# Mutating a minibinder against Thermodesulfobium ArsR

The target was the regulatory protein ArsR from Thermodesulfobium.

Target sequence: MNLDQIIKISNALANDSRFKILQSISSNPKISCTEVIKALDITQPAVSHHLKILNDAGLIEINRKGQYGLCSLNNAVLEDYLKSIQKIFLKK

Starting minibinder, 79 residues: SSPEELAEEALREAKRAAKELGPEEALEDMLFSFWLAGEDEAMEAFLEKARESPDFSEEDVERGVEAYEEEIRDIERRN

Predicted starting complex, target first:
């Protein structure tokens, strides 16, 4: 994973609301994006804004099935990010 | 809640968000939230209200809609 992508993911994680969103998605596979929005005590456009940042960083995938958007964690991206951080800062 | 009620609340939220994010991004984010929820009637009502509001110019609405449509196209291209 290149440095630009590492920094983009790091910036996406550096927010309390975005971290909580990721925890919710991780704990509830195939959670609807509407359920994520309702679970947070912030405005609907604020949650939507955060979901766009997470999706743009590649940390989540948003797919519309039927009536609602579904949010899922991108495990491959997260794993590659963690390996990259480990390689850079934790020698060996 | 009815489409009109959802659209009225969304307009208030978009006005607040516009102060921080600017009007184009506030509109895009609200449209995206309606898309996520499958609330197409509320989205249309919201846009009508935004076009009538002094807080959003015709250009703001046009750019917000274009940005929203671009985001949806990008999502649909991804797995």
């Amino acid at each position: 994973m290149n440095l630009d992508q590492i920094i983009k993911i790091s910036n996406a994680l550096a927010n309390d609301s975005r971290f909580k969103i990721l925890q919710s998605i991780s704990s509830n596979p195939k959670i609807s994006c509407t359920e994520v929005i309702k679970a947070l005590d912030i405005t609907q456009p604020a949650v939507s804004h955060h979901l766009k940042i997470l999706n743009d960083a590649g940390l989540i995938e948003i797919n519309r099935k039927g009536q609602y958007g579904l949010c899922s964690l991108n495990n491959a991206v997260l794993e590659d990010y963690l390996k990259s951080i480990q390689k850079i800062f934790l020698k060996k | 809640s009815s489409p009109e009620e959802l659209a009225e609340e969304a307009l208030r939220e978009a006005k607040r968000a516009a102060k921080e994010l600017g009007p184009e991004e506030a509109l895009e984010d609200m449209l995206f939230s309606f898309w996520l929820a499958g609330e197409d009637e509320a989205m249309e009502a919201f846009l009508e209200k935004a076009r009538e509001s002094p807080d959003f110019s015709e250009e703001d609405v046009e750019r917000g809609v274009e940005a929203y449509e671009e985001e949806i196209r990008d999502i649909e291209r991804r797995n």

All structures and outcomes below were computed, and none was confirmed by experiment.

## L36A

Following L36A, the target was predicted to be bound less well than by the parent, the starting sequence. In the binder's second helix, L36 had rested against target C33 and formed a backbone hydrogen bond with target G69. The mutant could not be placed reliably on the target. Alanine has the same backbone groups, so the missing hydrophobic bulk was the likely cause, and leucine stayed.

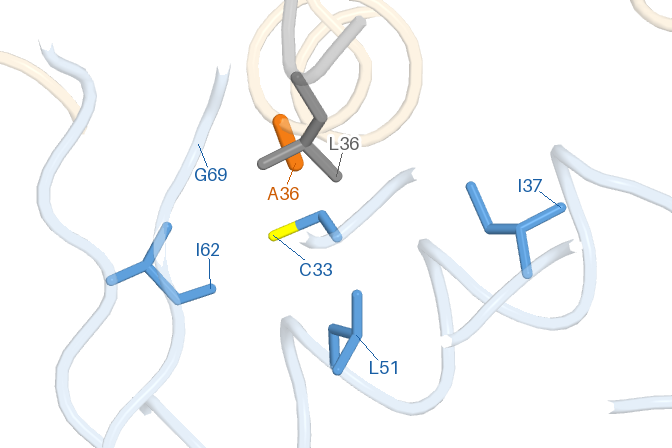
L36A near target C33, I62 and G69, with the old side chain in gray, the new one in orange and target residues in blue. Dashes in these pictures mark polar contacts in a single prediction; the text counts only contacts that most of the models share.

## S33T

S33T made the binder a better predicted partner for the target. Also in helix 2, the serine had hydrogen-bonded to target Q44. Threonine still lay against Q44 but bonded to target S48 instead, while binder E13 gained hydrogen bonds to Q44 and binder A17 reached target P45. Adding a methyl group while keeping the hydroxyl may have seated the helix more snugly. This design became the parent.

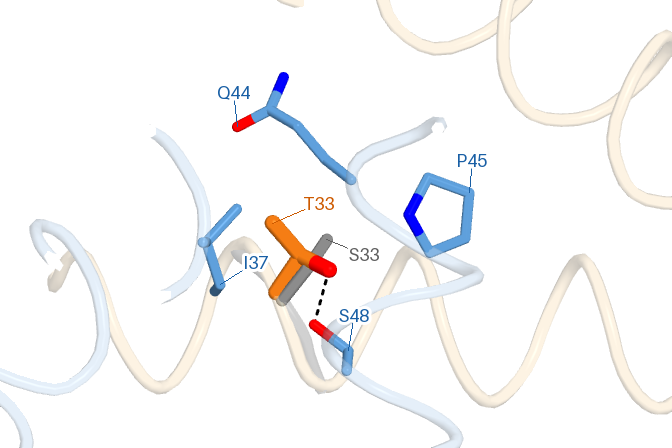
S33T beside target Q44, P45 and S48.

## E71L

The E71L variant was expected to bind more tightly than the parent. Both residues at this helix 4 position leaned on target K52, so no new partner explained the gain. Lysine has a long hydrocarbon stem beneath its charge, which plausibly suited leucine better than glutamate. The mutation was carried forward.

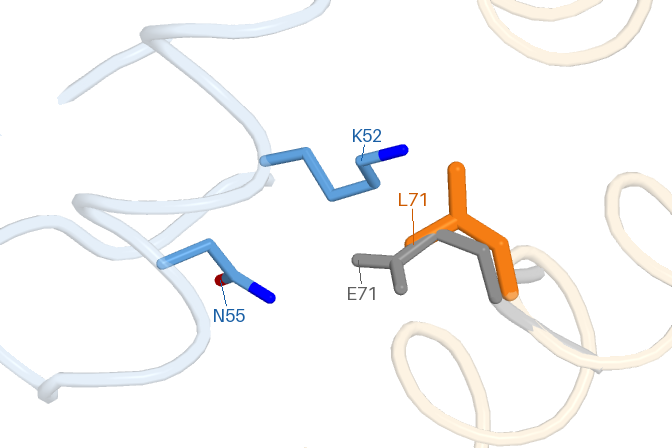
E71L with target K52 and N55.

## D29M

Between D29M and the parent, the predicted advantage went to the variant. In helix 2, aspartate had touched target P45 and H49, with a hydrogen bond to H49 and a salt bridge to target K52. Methionine gave up both bonds and stretched across P45, S48, H49 and K52. Covering this patch with a nonpolar side chain was apparently worth more than the polar bonds, and M29 joined T33 and L71 in the parent.

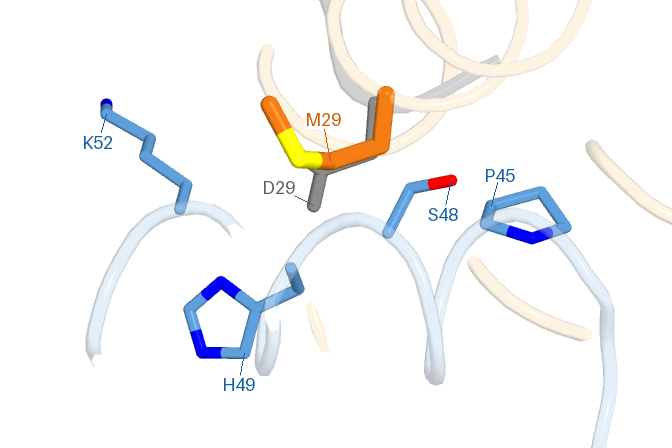
D29M against target P45, S48, H49 and K52.

## N79Q

Bearing N79Q, the binder held the target with about the same predicted strength. Its last residue hydrogen-bonded to the backbone of target I62 in either form. The longer glutamine also turned a simple contact with target N63 into a hydrogen bond, but to no evident benefit, so the parent kept asparagine.

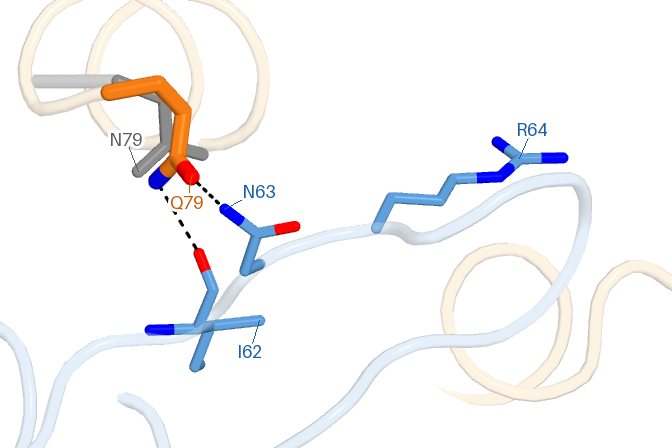
N79Q next to target I62, N63 and R64.

## F32N

After F32N, modelled binding was far weaker than with the parent. The phenylalanine in helix 2 had pressed against target S48, and with asparagine no trustworthy arrangement of the complex emerged. A small polar amide probably could not fill the ring's space, whether against the target or within the binder. F32 was retained.

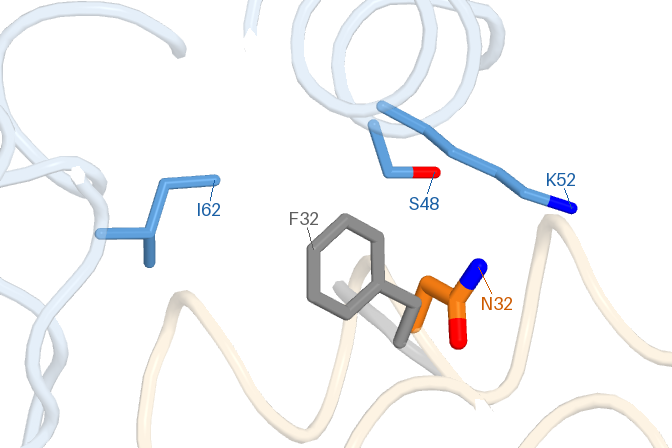
F32N with target S48, K52 and I62.

## R78I

R78I made the design a poorer binder in the prediction. From helix 4, arginine had hydrogen-bonded to the backbone and side chain of target N55 and formed a salt bridge with target D56. Isoleucine made no lasting contact, presumably because it lacked both the reach and the polar tip. Arginine stayed.

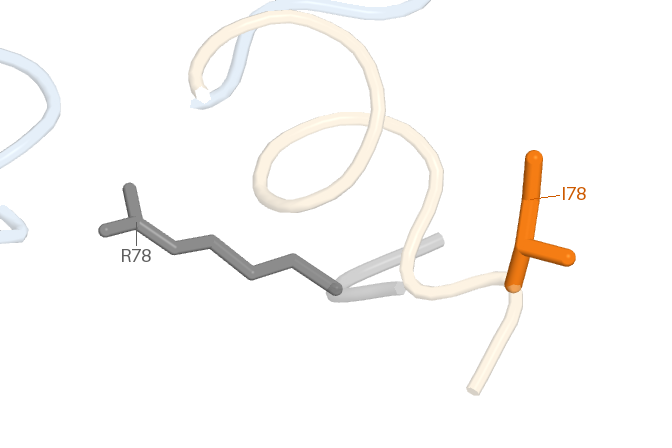
R78I, with the old binder laid onto the new pose and no target residue close enough to be drawn.

## M29Q

The M29Q variant was expected to bind far less tightly than the parent. Methionine had spanned target P45, S48, H49 and K52, whereas glutamine touched only P45. Binder D74 also came close to the like-charged target D56. Since the two side chains are similar in length, the result suggested that position 29 needed nonpolar character as well as reach. The mutation was dropped.

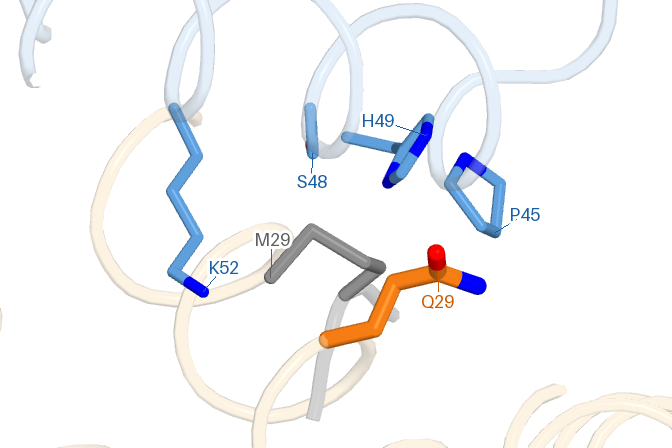
M29Q facing target P45, S48, H49 and K52.

## E28W

In a comparison of predicted binding, the parent beat E28W by a wide margin. Tryptophan lay against target K52 but removed the salt bridge that this helix 2 glutamate had made with it. Binder E13 and L21 lost their contacts with target Q44 and H49, respectively, and binder D74 again approached target D56. The lost charge pair, the bulky ring or both may have unsettled the interface, and E28 was kept.

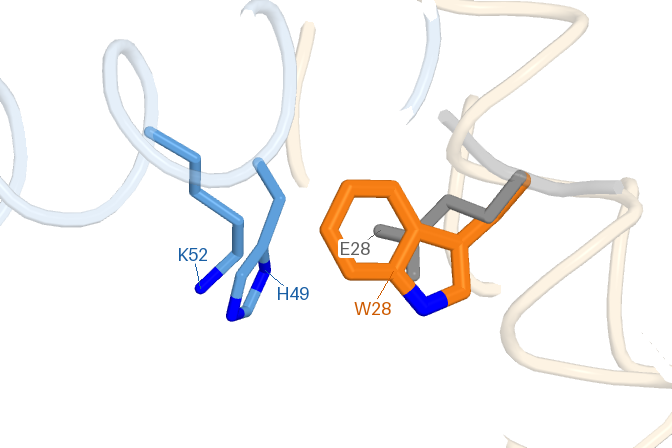
E28W near target H49 and K52.

## M30L

With M30L, the binder was predicted to hold the target less strongly. Both side chains reached from helix 2 to target P45, but the leucine design lost the contacts of binder E13 with target Q44 and of binder L21 with target H49. A branched side chain perhaps fitted less easily than flexible methionine and shifted its neighbors. The parent was unchanged.

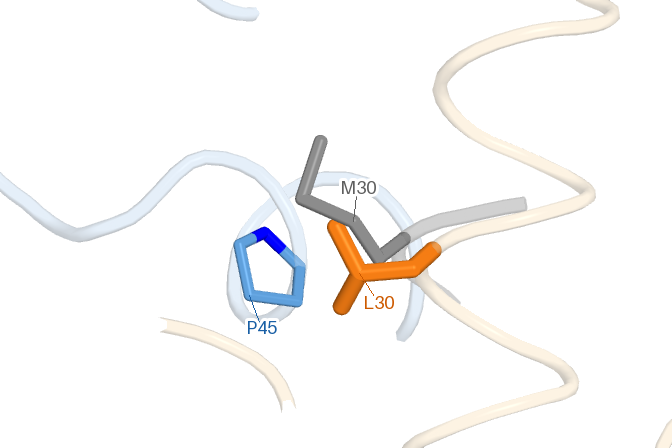
M30L against target P45.

## L21F

Following L21F, computed binding fell below that of the parent. Leucine in helix 1 had touched target H49. Phenylalanine kept that contact and added target A46, but binder M29 slipped off target K52. The larger ring may have crowded this edge of the interface, and it was not adopted.

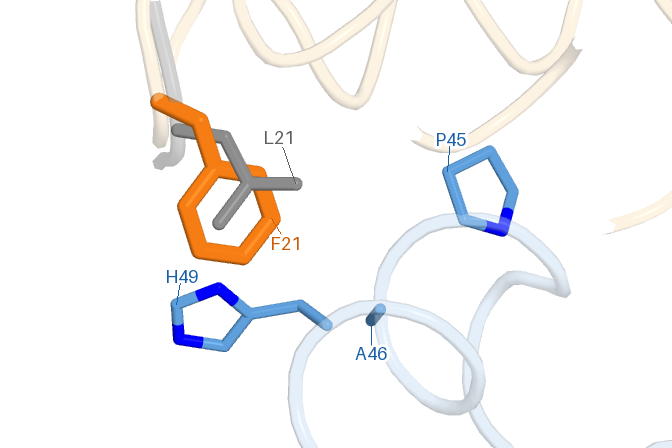
L21F beside target P45, A46 and H49.

## L71K

L71K made predicted binding much worse. Lysine lay against target K52 as leucine had, and even added a hydrogen bond to target N55 and a salt bridge to target D56. Elsewhere, binder E13 lost target Q44 and binder A17 lost target P45. Placing a positive charge beside K52 may have cost more than the new bonds returned. Leucine, which had now outdone both charged residues here, remained.

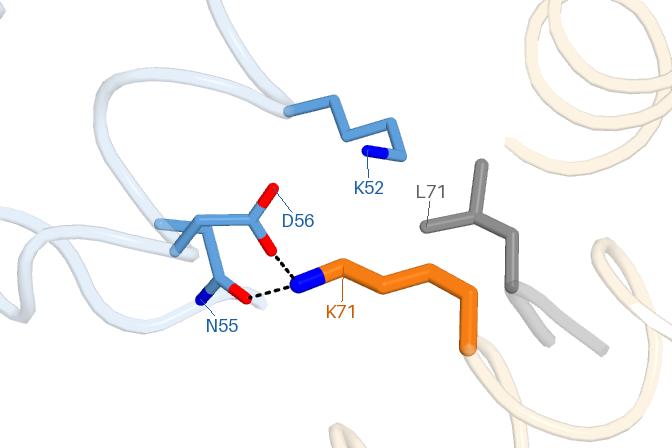
L71K with target K52, N55 and D56.

## L21S

The L21S variant was expected to bind less tightly than the parent. Serine lost leucine's contact with target H49 and found no stable replacement, while binder E13 and A17, in the same helix, came away from target Q44 and P45. Together with L21F, this suggested that a medium-sized hydrophobic residue fitted best, so L21 stayed.

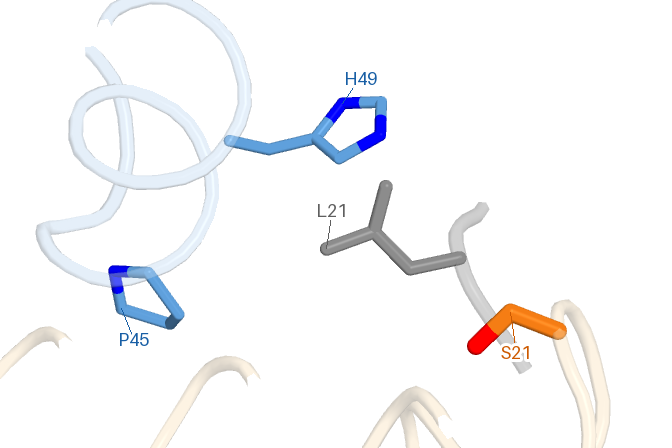
L21S near target P45 and H49.

## A37I

Set against A37I, the parent had the advantage in modelled binding. Alanine in helix 2 had only grazed target T34, Q67 and Y68. Isoleucine made fuller contact with T34, but neighboring binder G38 lost its backbone hydrogen bond to target Q67. The added bulk probably held the two backbones apart, and alanine was retained.

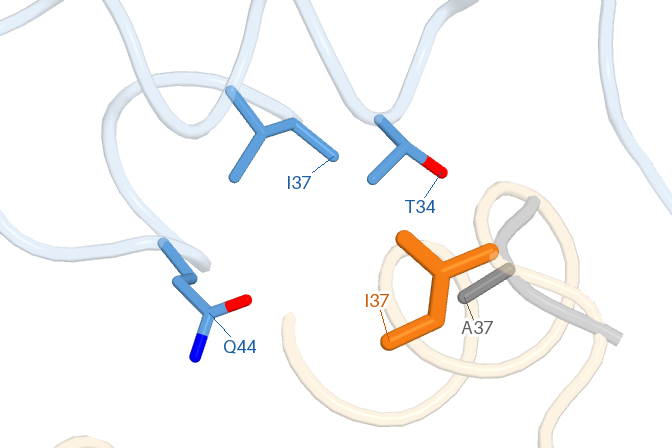
Binder mutation A37I with target T34, I37 and Q44.

## M30V

Carrying M30V, the binder had a lower predicted affinity. Valine still touched target P45, yet binder M29 lost target K52 and binder R78 lost a hydrogen bond to target N55. As with M30L, the local contact did not explain the result, although both substitutes were shorter and branched. M30 was kept.

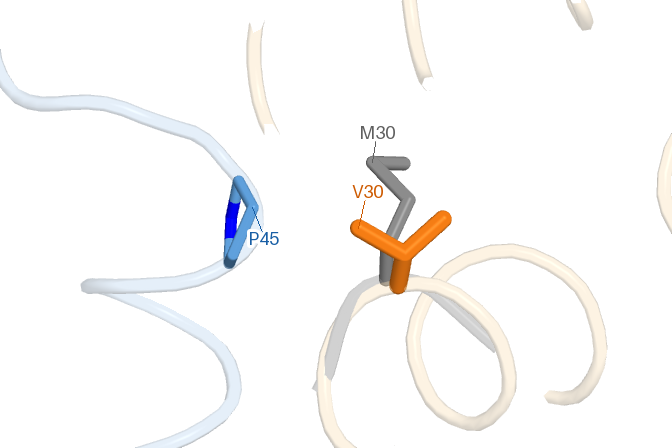
M30V against target P45.

## M29F

Following M29F, the target was predicted to be bound better than by the parent. Phenylalanine covered target P45, S48, H49 and K52, as methionine had, and its backbone gained a hydrogen bond to S48. Binder A17 reached target T43 and binder T33 bonded to the backbone of target Q44, although binder E25 lost its hydrogen bond to H49. A broad, rigid ring plausibly complemented this patch better than a flexible chain. The mutation was carried forward.

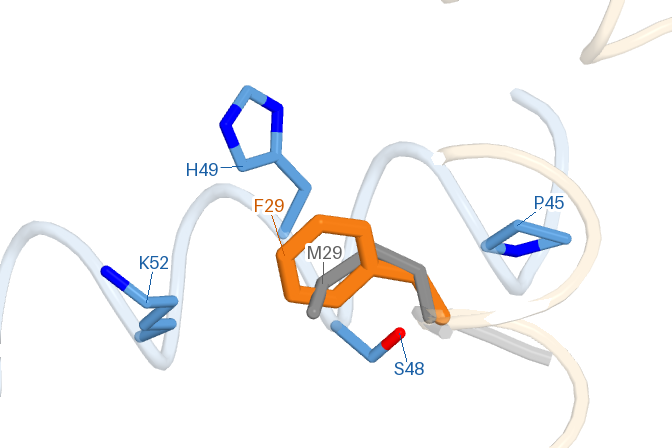
M29F over target P45, S48, H49 and K52.

## The final design

The best design overall was D29F+S33T+E71L. Its interface was modelled with confidence, and it was predicted to bind far better than the starting minibinder.

Final sequence: SSPEELAEEALREAKRAAKELGPEEALEFMLFTFWLAGEDEAMEAFLEKARESPDFSEEDVERGVEAYEELIRDIERRN

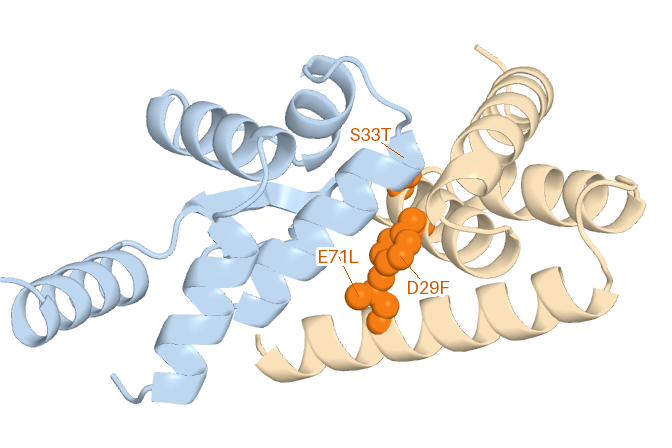
The final complex, with the target in pale blue, the binder in pale orange and the side chains that differ from the start as orange spheres.

## What this target wanted from a binder

The predictions favored nonpolar cover over the target helix bearing P45, S48, H49 and K52. Binder position 29 did best with phenylalanine, then methionine. Around it, the preferred residues were medium-sized L21 on H49, unbranched M30 on P45, aromatic F32 on S48 and uncharged L71 on K52. L36 supplied hydrophobic bulk against target C33.

Polar groups were favored at particular sites: binder T33 between target Q44 and S48, glutamate rather than tryptophan at position 28, and arginine at 78 near target N55 and D56. Either asparagine or glutamine served at 79, bonding to the backbone of target I62.

The predictions argued against polar residues at binder positions 29 and 32, charge at 71, smaller side chains at 21, 30 and 36, and extra bulk at 21 and 37. A new contact or salt bridge was no guarantee of better predicted binding, especially when established contacts elsewhere were lost.